The target is a DUF3782 domain-containing protein from Bacteria, possibly shown as a single domain; DUF marks a domain of unknown function. The binder is an antibody Fv, a VH and a VL paired. Both chains are numbered sequentially from their first residue.

Target sequence: MVVNGKEAIAIEVKSKLSQDDVDEHLERLGKFKRLLPRYQSFNLLGAVAAMVIPGDVARYAYRKGLFVIAQSGEDLVILNDGKFKPQAW

Starting design: VH: QVQLVESGPGLVQPSQSLSITCTVSGFSSLLTTSHWVRQSPGKGLEWLGVILVSGSTHYNAAFISRLSITKDNSKSQVFFKMNSLQPNDTAVYYCDRSHFISDNLTYWGQGTLVTVSA VL: DVLMTQSPLSLPVSLGDQASISCRSSQTVQNGDGINFLEWYLQKPGQSPKLLIYKASNRYYGVPDRFSGSGSGTDFTLKISRVEAEDLGVYYCFQSLHNPDTFGGGTKLEIK

Predicted structure:
Amino acid sequence: MVVNGKEAIAIEVKSKLSQDDVDEHLERLGKFKRLLPRYQSFNLLGAVAAMVIPGDVARYAYRKGLFVIAQSGEDLVILNDGKFKPQAW
Amino acid sequence: QVQLVESGPGLVQPSQSLSITCTVSGFSSLLTTSHWVRQSPGKGLEWLGVILVSGSTHYNAAFISRLSITKDNSKSQVFFKMNSLQPNDTAVYYCDRSHFISDNLTYWGQGTLVTVSA
Amino acid sequence: DVLMTQSPLSLPVSLGDQASISCRSSQTVQNGDGINFLEWYLQKPGQSPKLLIYKASNRYYGVPDRFSGSGSGTDFTLKISRVEAEDLGVYYCFQSLHNPDTFGGGTKLEIK
């Protein structure tokens, strides 16, 4: 979880991302505010991050409104394009 | 190399609108928050508002009736508009862009002086 | 509005001295998870502010380890262990938990 006082992003981190990982993260996002009511007024966003992200899994996560983050050497790279609109939970 | 470019009118007549565009290059704008701040000799640094990663905005209540912040992530631009300027709105206006995840990378523009004539 | 009170307003030093700057908020800037939404900035003459410390104690990328932030809740301190010429300027604290976000009035670090 990354927070800035007004907004939070829940990030699922894996070595290799699967569709099951994405689905589990989506389920947790849907329950997050019930489990942590103090965040009820926050904008909650979601992301998935991995060293290996199969292209079909990346497209699936994109369609579900998640940021998709890959490792490139020492850097993190956001795979979403500029037209991406994140889902709020 | 990250570059942050502010563009605005410089001189504004009373009651007119101010528009400033903040453009970033060198990193993705998708996970950025963008704050707007002004600085004047009489009031120091004043926070004006923010546009969040989600696109939601929060404004300083003193400015909320005349302030609008919007963005276009496909162009890596944030747009600041303030209406009904008066001489006491004369200040240096800054955009501040911070990346939410990449070690909280934060870049301030060089600022643009906006003078509202008497 | 949360009032951010800095002291001292002016801090004359000799190069190599330790410097300590205080920031006090009129309300807690710590959230329910214990995160302090408190930042320190340095503005050098003719420049825009630059981030030094975020979340009260984390040094921003490229900031020398002679800078340290401490404190929690309403009381915060920035320390510079050995002042160098490039450290001169005006230091601001800033809170981002409460709307509106607010800056302190500044502390000018200057040569005696």

The site on the target combines two surfaces. One is greasy, built from strand residues such as I9, I11, L45, F67, I69, L76 and I78. The other is polar and charged, with K6, E7, R38 and N43 in loops. Both the structures and the binding outcomes described here come from computation; nothing has been measured. Each step tries one or more mutations on the incumbent, the best design so far.

Q: Step 1 makes a single mutation, VL D33Q, in CDR-L1. What does it do to the starting design?

A: It is predicted to destabilize the complex, so the starting design remains the incumbent. VL D33 forms a salt bridge with target R38, and also hydrogen-bonds to and packs against target Y39. Q33 keeps both Y39 contacts but loses the salt bridge. Glutamine is neutral, so the lost charge pairing probably explains the drop.

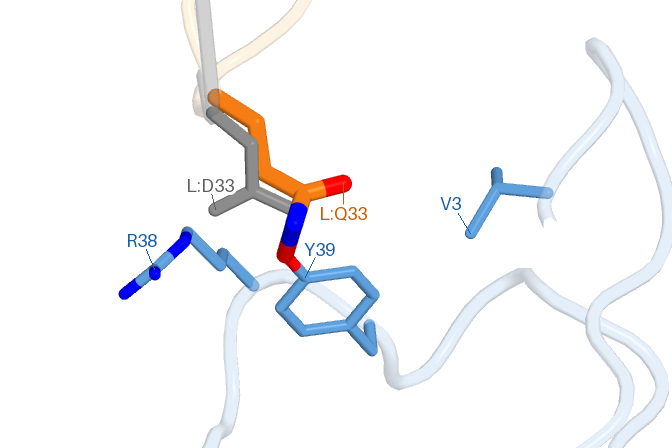
VL D33Q, with target residues V3, R38 and Y39; the old side chain is gray, the new one orange and the target's residues blue. The close-ups each come from a single predicted structure, whose polar contacts are dashed; some don't hold up in repeat predictions, and the text doesn't count them.

Q: Step 2 joins two VH mutations, L30N in CDR-H1 and H58Y in CDR-H2. How does the pair fare?

A: The pair is predicted to destabilize the complex strongly, and the incumbent stands. Before the change, VH L30 packs against target N80 and VH H58 against target K6. The model offers no reliable placement for the variant, so its new contacts can't be read. Trading greasy leucine for polar asparagine may hurt, but the two mutations are not separated.

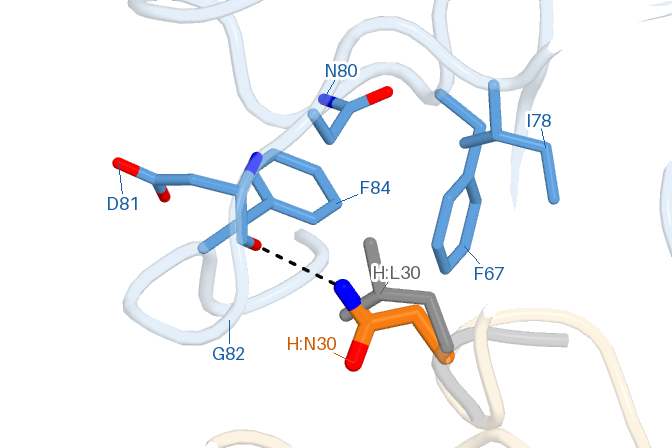
VH L30N, with target residues F67, I78, N80, D81, G82 and F84.

Q: Step 3 combines VH F100Y in CDR-H3 with VL D33G in CDR-L1 and VL S96K in CDR-L3. What happens?

A: A large loss: the trio is predicted to destabilize the complex, and it is not carried forward. VH F100 sits against target V2, V3, N4, E7, A8 and I9, VL D33 pairs with target R38 and Y39, and the backbone of VL S96 hydrogen-bonds to target K6. No dependable variant pose exists to compare. One plausible cost is a lysine placed near the target's own K6, like charge facing like.

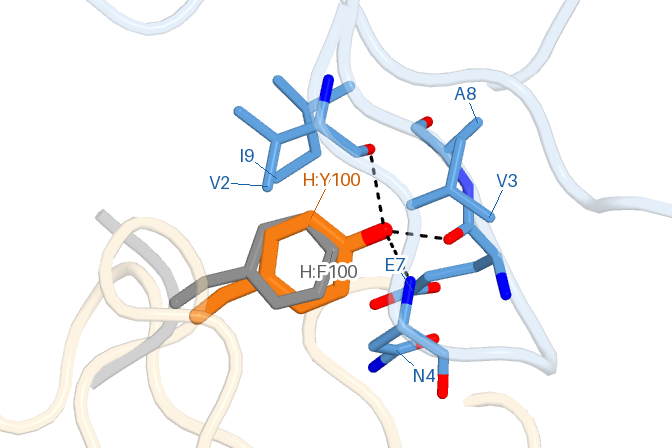
VH F100Y, with target residues V2, V3, N4, E7, A8 and I9.

Q: Step 4 returns to VH position 100 with F100M, alongside VL Y60A in CDR-L2. Does the complex gain or lose?

A: F100M/Y60A is predicted to stabilize the complex and becomes the incumbent. VH M100 still packs against target V2, V3, N4, E7 and I9, giving up only A8. VL position 60 has no steady target contact before or after. The contacts therefore don't explain the gain, and neither mutation can claim it.

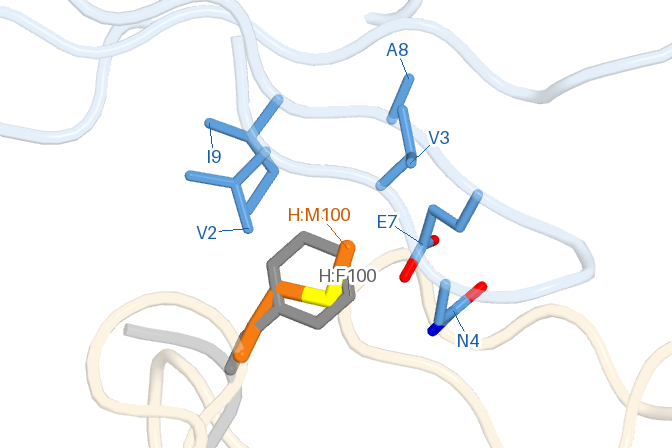
VH F100M, with target residues V2, V3, N4, E7, A8 and I9.

Q: Step 5 pairs VH L31Y in CDR-H1 with VL F37D in CDR-L1. What is the result?

A: The complex is predicted to be heavily destabilized, and the incumbent is kept. VH L31 lies against target F67, I69 and I78, while VL F37 packs on target V3, N4 and G5. The variant's pose is too uncertain to show what replaces those contacts. Putting a charged aspartate where an aromatic ring had been packing is a likely cost, though L31Y may share the blame.

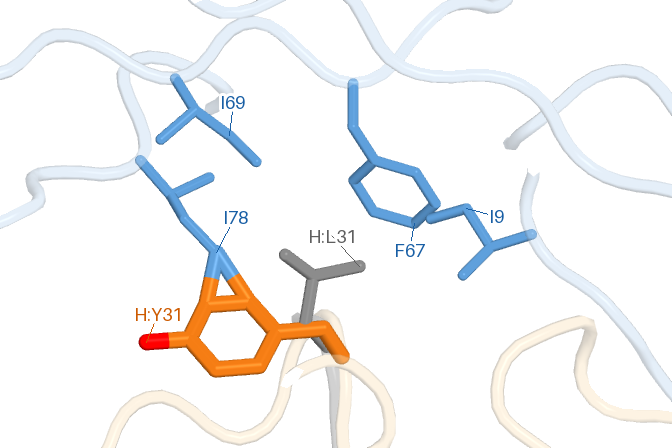
VH L31Y, with target residues I9, F67, I69 and I78.

Q: Step 6 makes three mutations: VH L30V and T33Y, both in CDR-H1, and VL N99D in CDR-L3. How do they do together?

A: Together they are predicted to stabilize the complex, and the triple mutant is the new incumbent. VH L30 touches target I78 and N80, whereas V30 packs on target F67. VH T33 makes only slight contact with target N4 and E7; Y33 packs properly on N4. VL N99 has no steady partner, but D99 forms a salt bridge with target K6. That new pairing of opposite charges may well help, but the trio isn't split. Elsewhere, the VH S74 side chain exchanges packing on target G82 for a hydrogen bond to its backbone.

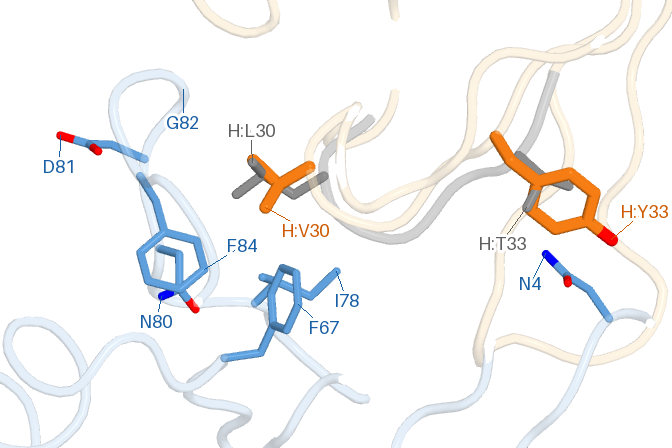
VH L30V and T33Y, with target residues N4, F67, I78, N80, D81, G82 and F84.

Q: Step 7 tries VH V30I in CDR-H1 with VL D101S in CDR-L3. Where does that leave the complex?

A: V30I/D101S is predicted to destabilize it, so neither mutation is kept. VH I30 actually reaches more of the target, adding I78 and D81 to F67. VL D101, however, gives up its salt bridge with target K6, and S101 has only a faint contact there. The missing charge pair is the likelier cause, although the mutations are tested only together.

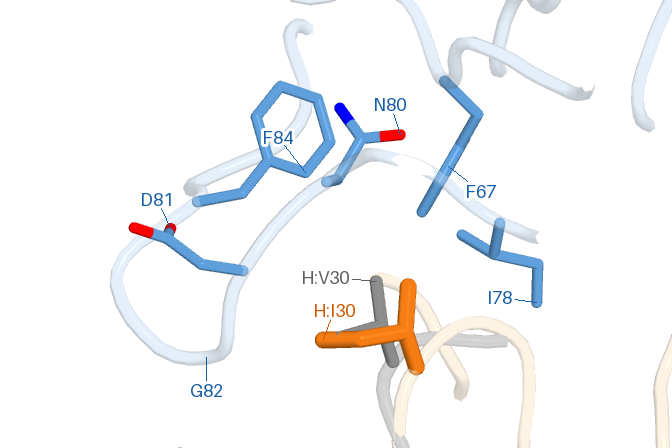
VH V30I, with target residues F67, I78, N80, D81, G82 and F84.

Q: Step 8 groups VH S54D in CDR-H2 with VL D33L in CDR-L1 and VL S96Y in CDR-L3. What follows?

A: This group is predicted to destabilize the complex by a wide margin, leaving the incumbent unchanged. VH S54 hydrogen-bonds to target E7 and N43 and packs on target L45; VL D33 holds target R38 and Y39; the VL S96 backbone bonds to target K6. The variant has no trustworthy pose. Leucine at VL 33 cannot pair with R38's charge, which may be part of the loss.

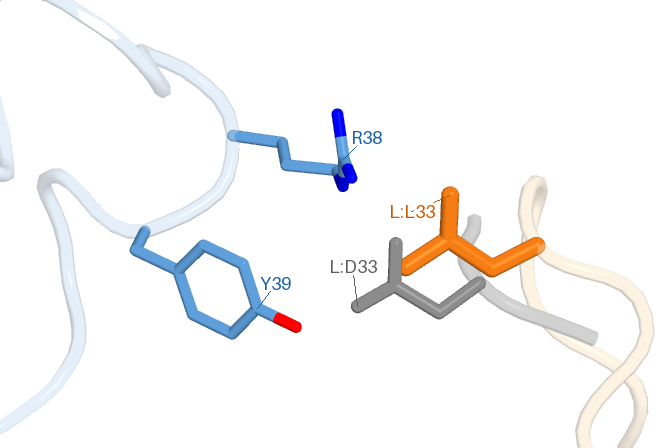
VL D33L laid onto the earlier design's pose, with target residues R38 and Y39.

Q: Step 9 reverses three earlier changes at once, with VH Y33T, VH M100F and VL D99N. Does the incumbent miss them?

A: Yes, it seems to: the reversal is predicted to destabilize the complex, and the incumbent survives. VH F100 touches the same target residues as M100, namely V2, V3, N4, E7, A8 and I9. VH T33 loses the firm packing on target N4, and VL N99 loses the salt bridge with target K6. Loss of that charge pair is a reasonable explanation, but not an isolated one.

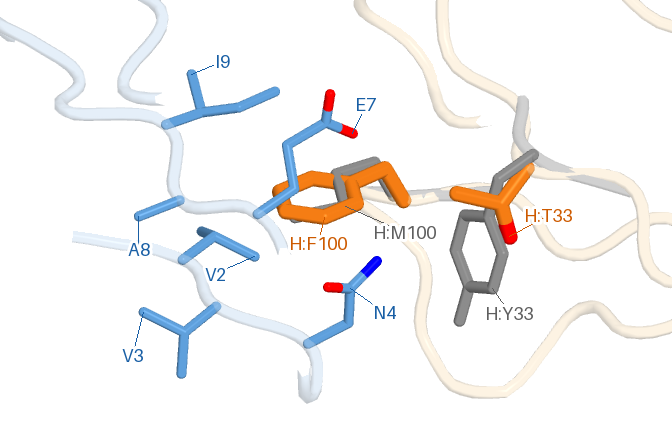
VH M100F and Y33T, with target residues V2, V3, N4, E7, A8 and I9.

Q: Step 10 introduces two larger VH side chains, S54Y in CDR-H2 and S102M in CDR-H3. Which way does the prediction go?

A: S54Y/S102M is predicted to stabilize the complex and takes over as the incumbent. VH Y54 keeps the backbone hydrogen bond to target E7 but swaps serine's side-chain bonds to E7 and N43 for packing on target N43, L45 and A88. VH M102 packs on target L76, where S102 had no steady contact. Extra buried surface probably helps, with the credit shared. VH I101 also gains packing on target I9, and VL D33 on target R38.

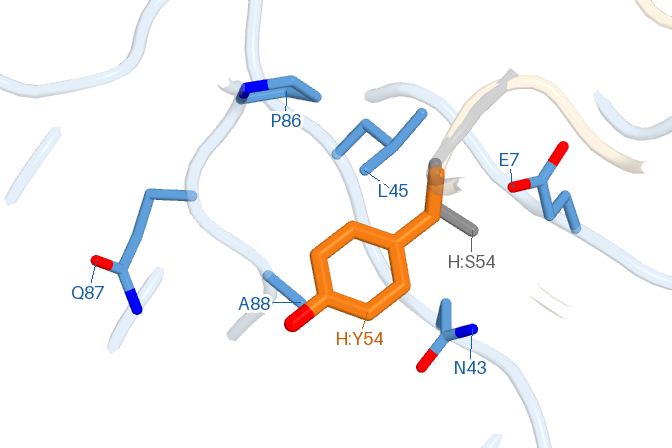
VH S54Y, with target residues E7, N43, L45, P86, Q87 and A88.

Q: Step 11 is a single mutation that preserves charge, VH D103E in CDR-H3. Does one extra carbon matter?

A: Apparently so, because D103E alone is predicted to stabilize the complex, and it joins the incumbent. VH D103 makes only marginal contact with target V2, while E103 packs against it. The longer side chain likely reaches better. The gain comes despite the loss of a backbone-to-backbone hydrogen bond between VH S74 and target G82.

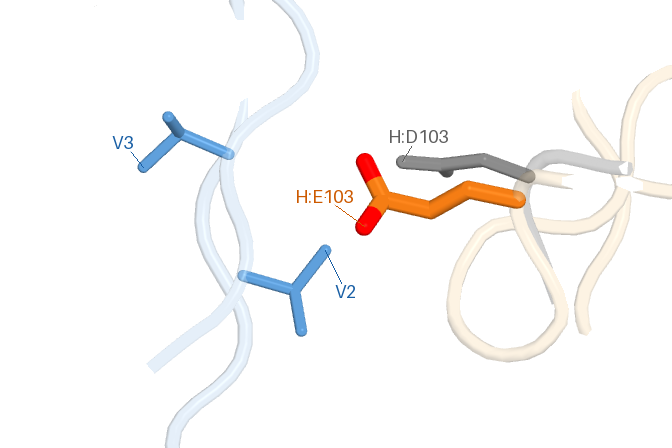
VH D103E, with target residues V2 and V3.

Q: Step 12 pairs VH V53A in CDR-H2 with VH H99D in CDR-H3. How does the complex respond?

A: Badly: V53A/H99D is predicted to destabilize the complex to a large degree and is dropped. VH V53 hydrogen-bonds through its backbone to target E7 and packs on target E7, L45 and F67. VH H99 only grazes target I78. No confident model of the variant is available, but alanine's smaller side chain would offer less packing, a possible cause.

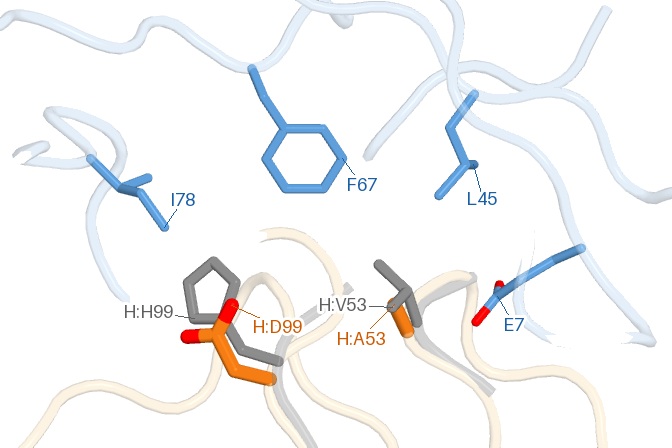
VH V53A and H99D, with target residues E7, L45, F67 and I78.

Q: Step 13 tests VH L52G alone, in CDR-H2. What is that side chain worth?

A: A great deal, it seems, as its removal is predicted to destabilize the complex severely; the incumbent keeps L52. VH L52 packs on target K6 and E7, while G52 retains only a trace of contact with E7. VH V50 also loses its packing on K6, and VL D33 its packing on target R38. Glycine has no side chain to fill the space, which fits the loss.

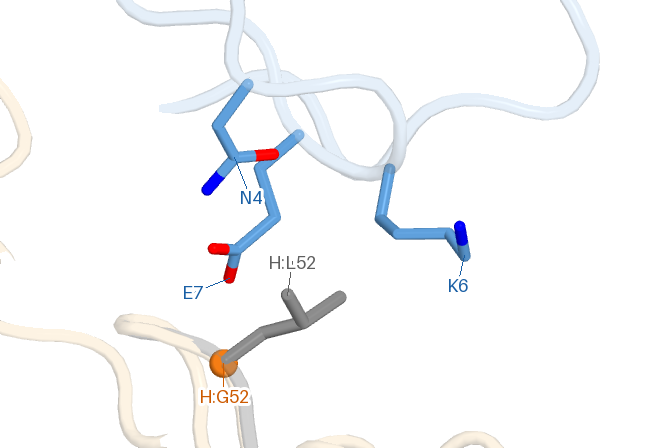
VH L52G, with target residues N4, K6 and E7.

Q: Step 14 combines three VH mutations, V30N in CDR-H1 with Y54S and H58Y in CDR-H2. Do new hydrogen bonds pay off?

A: They do not rescue this variant, which is predicted to destabilize the complex greatly and is set aside. VH N30 keeps V30's packing on target F67 and I78 and adds hydrogen bonds to the backbone of target N80 and D81. VH S54 regains side-chain bonds to target E7 and N43 but loses the packing on A88. VH Y58 still packs on target K6, as H58 does. Losing the Y54 ring may contribute, but the contacts don't account for so large a drop.

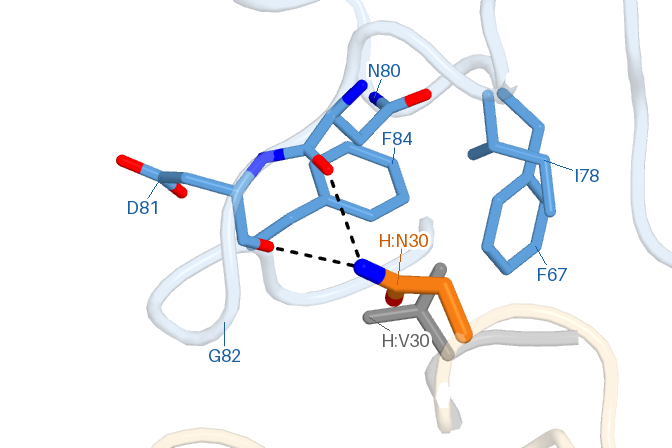
VH V30N, with target residues F67, I78, N80, D81, G82 and F84.

Q: Step 15 makes three conservative swaps: VH L52I and V53L in CDR-H2, and VL S96T in CDR-L3. Is similar chemistry enough?

A: Not here, since the trio is predicted to destabilize the complex heavily, and the incumbent is retained. VH L52 packs on target K6 and E7, VH V53 on target E7, L45 and F67, and the VL S96 backbone bonds to K6. With no reliable variant pose, the contacts can't say why. Side-chain shape may matter in this close-packed region, not just greasiness.

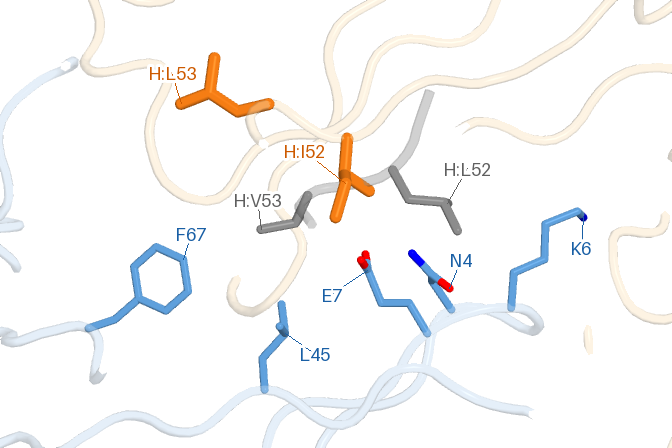
VH L52I and V53L laid onto the earlier design's pose, with target residues N4, K6, E7, L45 and F67.

The best design overall is the incumbent from step 11. It carries VH L30V/T33Y/F100M/S54Y/S102M/D103E and VL Y60A/N99D, and is predicted to be far more stable in complex than the starting design.

Final design: VH: QVQLVESGPGLVQPSQSLSITCTVSGFSSVLTYSHWVRQSPGKGLEWLGVILVYGSTHYNAAFISRLSITKDNSKSQVFFKMNSLQPNDTAVYYCDRSHMIMENLTYWGQGTLVTVSA VL: DVLMTQSPLSLPVSLGDQASISCRSSQTVQNGDGINFLEWYLQKPGQSPKLLIYKASNRAYGVPDRFSGSGSGTDFTLKISRVEAEDLGVYYCFQSLHDPDTFGGGTKLEIK

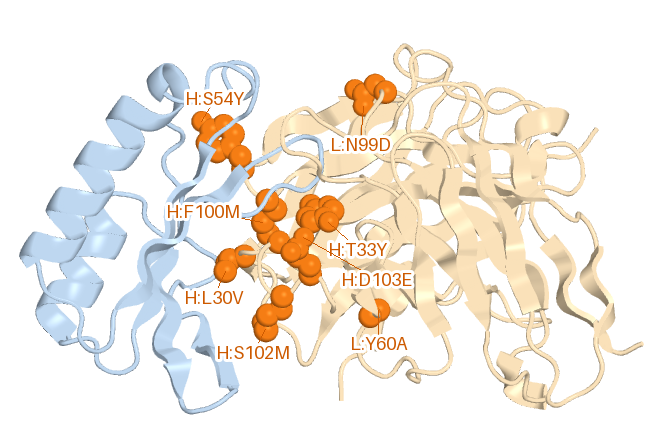
The whole final complex, with the target pale blue, the binder pale orange, and the side chains that differ from the start shown as orange spheres.

What does this target want from a binder? The predictions favor a greasy VH core flanked by acidic VL residues. VH L52 has the clearest support, since glycine alone there is very costly. Keeping VH V53 and L31 also looks wise, though their replacements were tested only in groups. VH 30 appears to suit a compact greasy residue such as valine; both groups containing asparagine do badly. VH 100 suits methionine, VH 102 methionine and VH 54 tyrosine, each with credit shared, while glutamate at VH 103 earns its place alone. On the VL side, D33 should stay acidic to face target R38, and D99 and D101 appear useful against target K6. VL F37 and S96 are best left alone, with the caveat that their changes always came with others. The predictions advise against removing acidic partners of K6 and R38, hollowing out the CDR-H2 core, or assuming that added hydrogen bonds or similar side chains will make up for a lost fit.